Researcher: The target is a DUF4354 family protein from Pseudomonas, with this sequence: MKNAMALTLAGLLAAPSLGFAAAPDAVMVFARQGDKGSVSVGDKHFRTQAFKVRLVNAAKSEISLKNSCLVAQSAAGQSFRLDTVDEELTADTLKPGASVEGDAIFASEDDAVYGASLVRLSDRCK

The starting design is a 65-residue minibinder: MTIDELVEIVIKEFKELAGIDAKENREKIKEVIKEMPKDNKPFSIVIDKKGGKKYAADVNEYLEQ

This is the structural model for those sequences.
């Protein structure tokens, strides 16, 4: 009944039987707005808004960032896609308590991106 | 409001939104906030949990004392 052999197998199976959902996929995103700009690539022209970003995994489990991307957002709720990002912010995972920081640049065809005031993670990445 | 008070709010909101006790990261959170200069540009803290709940703050207002 209380054999050590059962404990090893029960340990592997006990976690699923608790009905425990995967740990919340949560990270703290700190962002300070930086320089505004514009870029022409061929016949395309768009505006850019830089942010200095730090990601902090405040959880006690490692998190995966592979299917996550940074998105800038205005107070009105409009989202802006990432244009350029420092390599430090492209980590696949963050260990518990770990942080990464770098610059992230977001863009829009008009000047709406200049109104971006926060940065968050999204799972809607293309 | 002081930086320490803002840090405690962030920890409280993380627990309420993500269900996770972030007290071990108190000093790191404080360090990040201190490193962000006060220059009237937007500075945000976002706790984004997949599933739609989030917290965002305009940190400049909190650091006015």
């Amino acid at each position: 009944m209380k054999n050590a052999m059962a404990l090893t197998l029960a340990g592997l199976l006990a976690a699923p039987s608790l009905g425990f959902a995967a740990a919340p996929d949560a990270v703290m995103v700190f962002a300070r707005q930086g320089d505004k700009g514009s870029v022409s690539v061929g016949d395309k022209h768009f505006r850019t808004q830089a942010f200095k970003v730090r990601l902090v995994n405040a959880a006690k489990s490692e998190i995966s960032l592979k299917n996550s991307c940074l998105v800038a957002q205005s107070a009105a709720g409009q989202s802006f896609r990432l244009d350029t990002v420092d390599e430090e912010l492209t980590a696949d995972t963050l260990k518990p308590g770990a942080s990464v920081e770098g610059d992230a640049i977001f863009a829009s065809e008009d000047d709406a991106v200049y109104g971006a005031s926060l940065v968050r993670l999204s799972d809607r990445c293309k | 409001m002081t930086i320490d008070e803002l840090v405690e709010i962030v920890i409280k909101e993380f627990k309420e939104l993500a269900g996770i006790d972030a007290k071990e990261n108190r000093e790191k959170i404080k360090e990040v906030i201190k490193e962000m200069p006060k220059d009237n540009k937007p500075f945000s803290i976002v706790i984004d949990k997949k599933g739609g709940k989030k917290y965002a703050a305009d940190v400049n207002e909190y650091l006015e004392q």

How does it sit on the target?

Modeller: Every structure and binding outcome here is a computational prediction, not a measurement. The binder's first strand pairs with a target strand, its S44 and V46 making backbone hydrogen bonds to target A31 and V29. Binder V10, F14 and I29 gather around target M28, while I29, V32, M36, F43 and I45 cover target F30. Salt bridges join binder E24, E35, D39 and D48 to target K60, R54, R32 and R120, respectively.

Researcher: Take that as the current lead. Could the binder swaps S44L and V46G together weaken the interaction?

Modeller: Yes, they are predicted to weaken it. L44 rests against target S117, giving up the serine's backbone bond to target A31 and contact with L118. G46 still pairs with target V29 but has no side chain to lay against L118 and R120. Either swap could be loosening the strand.

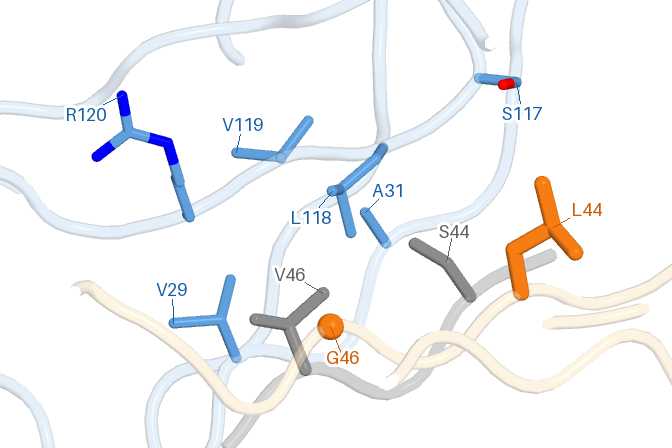
S44L and V46G near target V29, A31, S117, L118 and R120, with old side chains gray, new ones orange and target residues blue. Here and below, any dashes link polar atoms that lie close in one sampled model; the text goes by what most predictions agree on, which may be fewer bonds.

Researcher: Does the G19E variant bind more tightly or more loosely than the current lead?

Modeller: More loosely, by prediction. G19 lies in a loop without lasting target contact, and the variant cannot be placed reliably. The contacts don't explain this result.

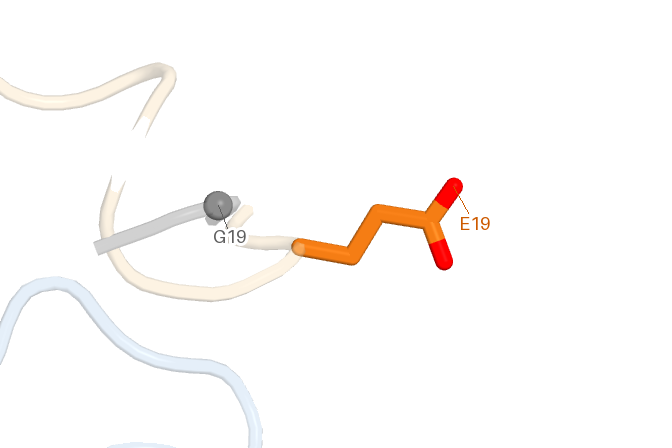
G19E overlaid on the earlier pose, with no target residue close enough to draw.

Researcher: Is I33E with S44F affinity-enhancing, affinity-reducing or neutral?

Modeller: Strongly affinity-reducing in the model, with no dependable pose. I33, in the second helix, grazes target F30, so glutamate would bring a charge beside a hydrophobic patch. Phenylalanine may crowd the spot where S44 meets target A31 and L118. This step cannot separate the two effects.

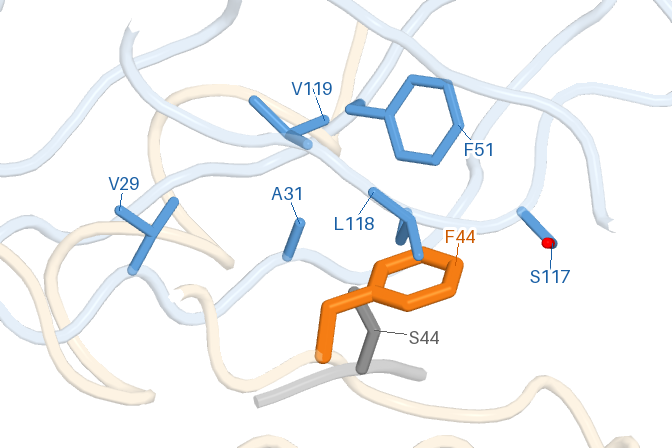
S44F overlaid on the earlier pose, near target A31, S117 and L118.

Researcher: What does E24K do to the strength of the complex?

Modeller: It is predicted to weaken it greatly. Loop residue E24 forms a salt bridge with target K60, and lysine would put two positive charges together. Repulsion is a reasonable inference, though the variant's placement is uncertain.

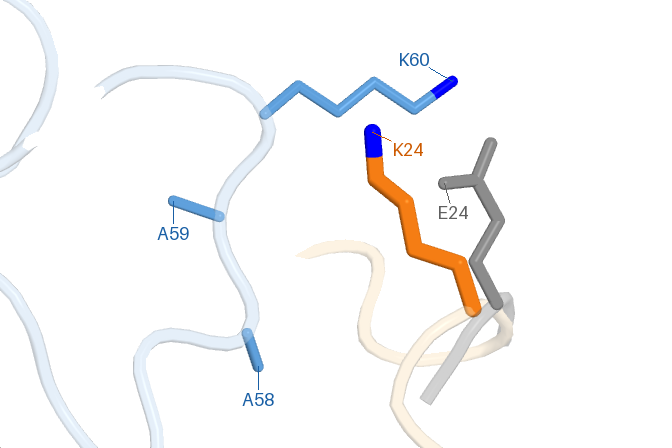
E24K overlaid on the earlier pose, near target A58, A59 and K60.

Researcher: What is your verdict on F14L: a help, a hindrance or neither?

Modeller: A predicted hindrance. F14 reaches from the first helix to target A26, M28 and A58. Leucine is also hydrophobic, but probably fills that space less fully than the broad ring. There is no trustworthy pose to confirm it.

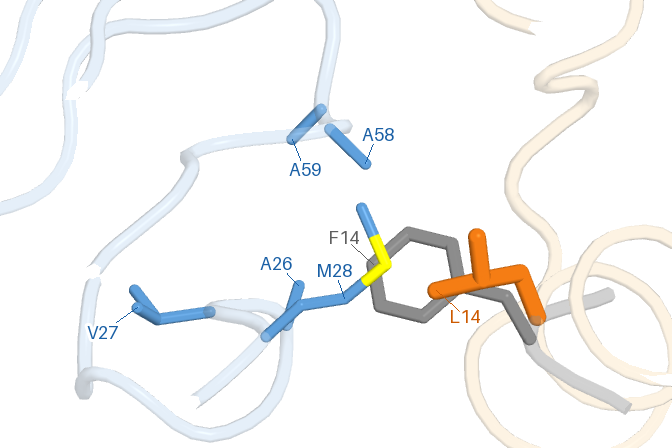
F14L beside target A26, M28 and A58.

Researcher: Rate E24L: helps, hurts or neutral?

Modeller: It hurts predicted binding, though less than lysine does, and again the pose is unresolved. Leucine cannot form the salt bridge with target K60. Together, these steps suggest that removing the attraction is costly and reversing the charge costlier still.

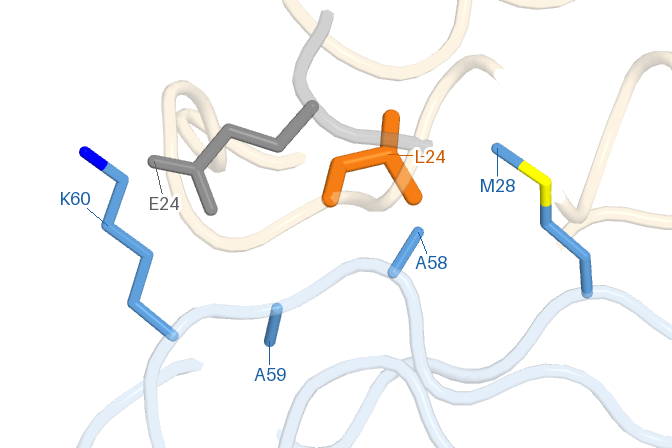
E24L overlaid on the earlier pose, near target A58, A59 and K60.

Researcher: Could F14I weaken the interaction?

Modeller: Yes, it is expected to weaken it sharply, and no clear pose emerges. Like leucine, isoleucine lacks the ring that covers target A26, M28 and A58. It also branches next to the backbone, which may suit this helical site less well and account for the larger loss.

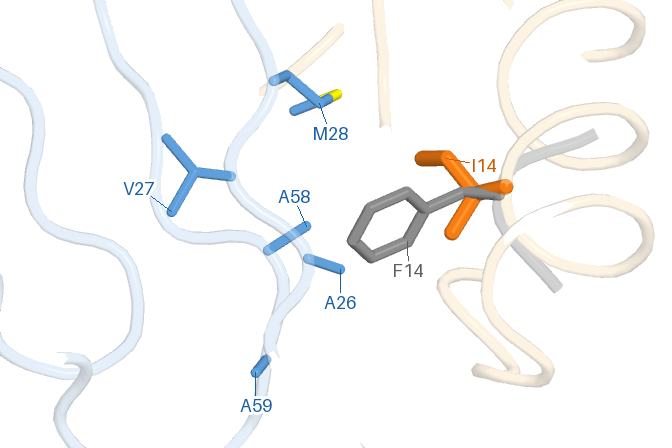
F14I beside target A26, M28 and A58.

Researcher: Does D48Q make binding tighter or looser?

Modeller: Tighter, the prediction says. D48, on the first strand, has a salt bridge with target R120, whereas Q48 only brushes target D25, A26, V27, R120 and L121. Elsewhere, binder F14 gains contact with target A59, and binder K54 settles against R120. A neutral amide may let the binder seat better, though its own light contacts hardly explain the gain. D48Q is carried forward in the current lead.

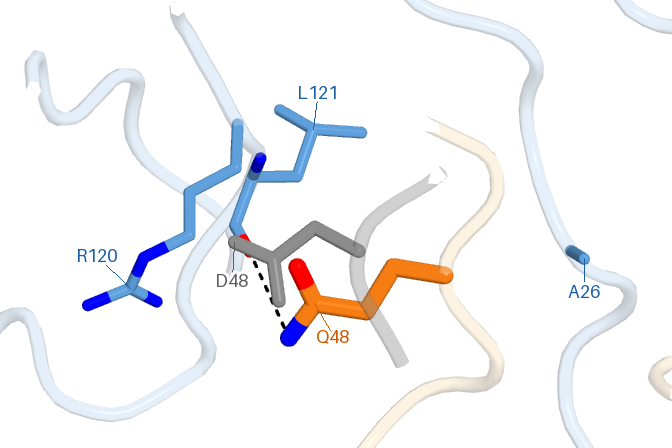
D48Q beside target A26, R120 and L121.

Researcher: How would you categorise V32D with K53V?

Modeller: As greatly reducing predicted affinity. V32, in the second helix, lies against target F30 and R54. Aspartate forms a salt bridge with R54 but leaves F30, and binder E35 loses its own bridge to R54. On the second strand, K53 only skims target L13, while V53 meets target R120. Lost hydrophobic cover on F30 is a plausible cause, but neither swap is isolated.

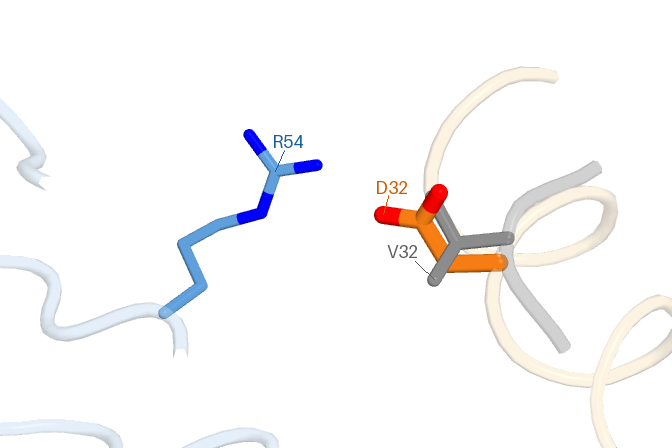
V32D beside target R54, with the old binder overlaid on the new pose.

Researcher: How does I47E affect the strength of the complex?

Modeller: It weakens the modelled complex severely and leaves its arrangement in doubt. I47, on the first strand, has only glancing contact with target A26, V27 and M28. A charge may be poorly tolerated beside those nonpolar residues, or may disturb the binder's own packing.

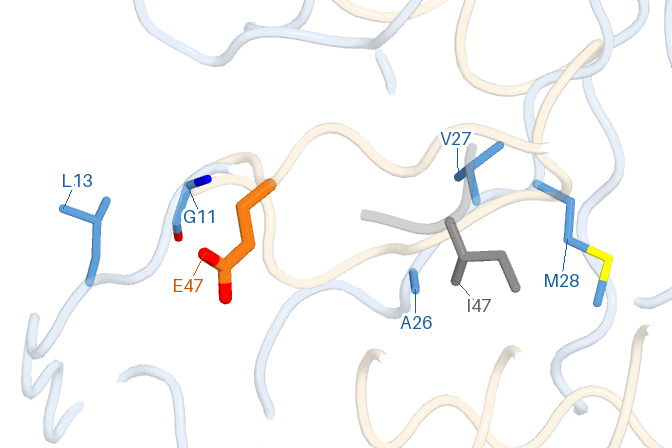
I47E overlaid on the earlier pose, near target A26, V27 and M28.

Researcher: Are F43V and K54Q together a help, a hindrance or neither?

Modeller: A large hindrance to predicted binding. F43, on the first strand, spans target F30, A31 and R32, while valine reaches only R32. On the second strand, Q54 removes a positive charge near target R120 but also most of the packing against it. Reduced packing probably outweighs any electrostatic relief, though each swap's share is unknown.

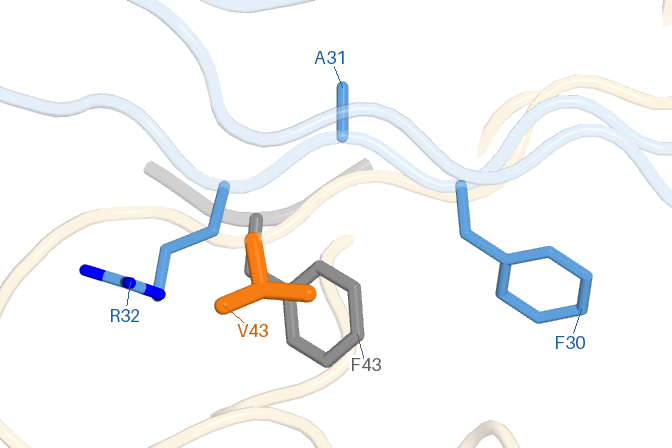
F43V beside target F30, A31 and R32.

Researcher: How do you rate N25I with I47T?

Modeller: The pair hurts computed binding badly, and gives no reliable pose. Loop residue N25 touches target A58 and hydrogen-bonds to its backbone, a bond isoleucine's side chain cannot make. Threonine makes position 47 smaller and more polar near target M28. Either or both could be responsible.

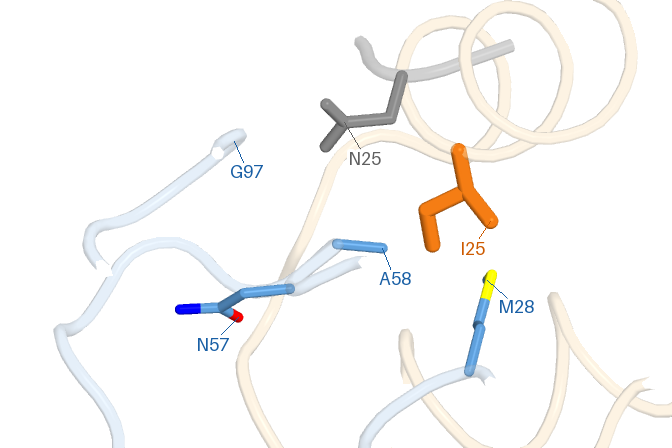
N25I overlaid on the earlier pose, near target M28, N57, A58 and G97.

Researcher: Could G19E combined with P37A weaken the interaction?

Modeller: Unlikely; the pair is predicted to strengthen it greatly, and both swaps join D48Q in the current lead. Position 19 still has no stable target contact, and position 37, ending the second helix, only grazes target R32 before and after. Nearby, however, the backbones of binder E35 and M36 gain hydrogen bonds to R32, while binder I20 gains contact with target K60. The salt bridges from binder E35 and D39 disappear, as does M36's packing on R32.

Replacing rigid proline may let the helix end present its backbone to the arginine. G19E alone fares worse in the starting design, which points toward P37A or a combined effect, but no step tests P37A alone.

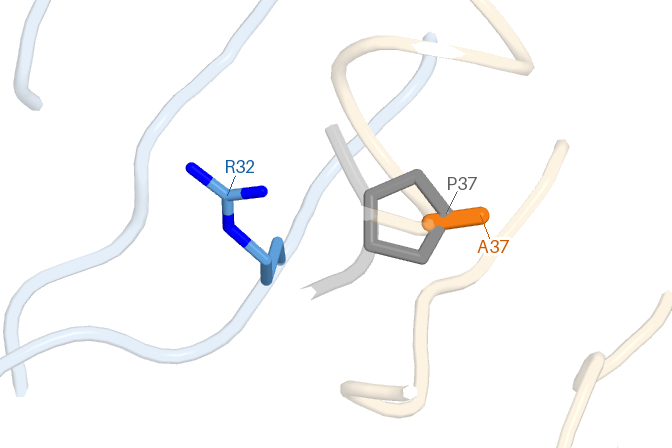
P37A beside target R32.

Researcher: With I20L and V32D, is binding tighter or looser than in the current lead?

Modeller: Much looser, as modelled. In its loop, L20 keeps isoleucine's contacts with target A59 and K60. D32 stays against target F30 and R54 and adds a salt bridge to R54. Yet the pose shifts, and binder E24 and K28 lose their bonds to target K60 and G97. Both variants containing V32D fare far worse, suggesting that a charge fits poorly by F30, although each has a second swap.

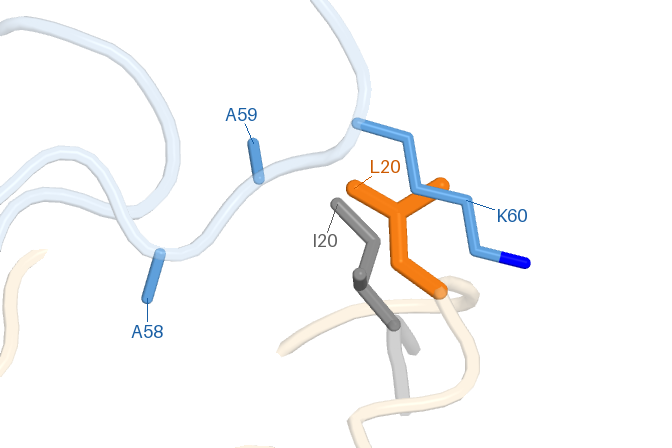
I20L beside target A58, A59 and K60.

Researcher: Categorise Y62K: enhancing, reducing or neutral?

Modeller: Neutral for predicted affinity, so the current lead stays. Neither residue at this loop position holds a target contact. Elsewhere, gains and losses seem to balance: binder E19 gains a backbone bond to target K60, for example, while binder I20 and E24 let go of it.

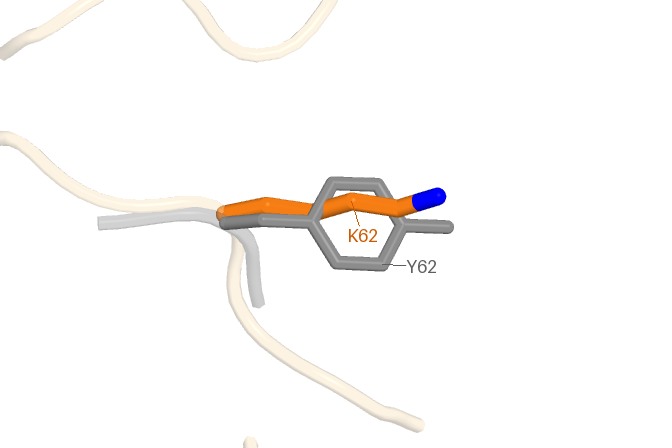
Y62K, with no target residue close enough to draw.

Researcher: What does A56I do to the strength of the complex?

Modeller: It weakens it in the prediction. A56, on the second strand, lightly touches target L118, while isoleucine makes no persistent target contact. Binder I20 moves from target A59 and K60 to A58, and the E24 salt bridge is lost. Similar losses accompany the neutral Y62K, so they don't explain much. The extra bulk may instead disturb the binder's fold.

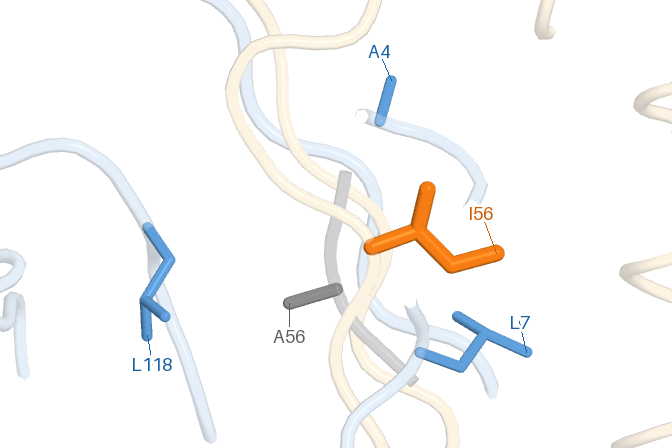
A56I near target A4, L7 and L118.

Researcher: Which design is best overall?

Modeller: The one carrying G19E, P37A and D48Q, which has a confidently modelled interface and is predicted to bind far better than the start. Its sequence is: MTIDELVEIVIKEFKELAEIDAKENREKIKEVIKEMAKDNKPFSIVIQKKGGKKYAADVNEYLEQ

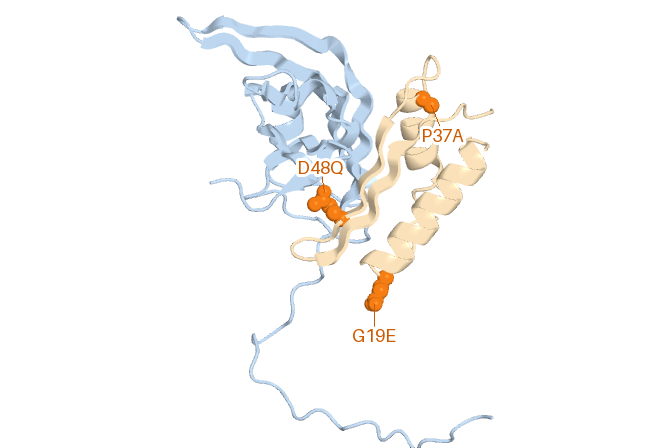
The whole final complex, with the target pale blue, the binder pale orange and the side chains changed by G19E, P37A and D48Q as orange spheres.

Researcher: What does this target want from a binder?

Modeller: The predictions favor hydrophobic cover over target M28 and F30, supplied by binder V10, F14, I29, V32, I33, M36 and I45, with an aromatic ring at 14. They also favor a paired strand, where binder S44, V46 and Q48 make backbone bonds to target A31, V29 and V27. Neutral glutamine is preferred to aspartate at 48, and in the final design it also bonds to the backbone of target L121. Around the edge, they favor an acidic residue at 24 facing target K60, and a helix end that offers its backbone to target R32, seen with A37 and E19 together.

They argue against leucine or isoleucine at binder position 14, a positive or nonpolar residue at 24, a negative charge at 47 and added bulk at 56. More tentatively, since the evidence comes from paired swaps, they favor keeping the amide at 25, the ring at 43, small serine at 44 and valine at 46, and avoiding acidic side chains at 32 and 33.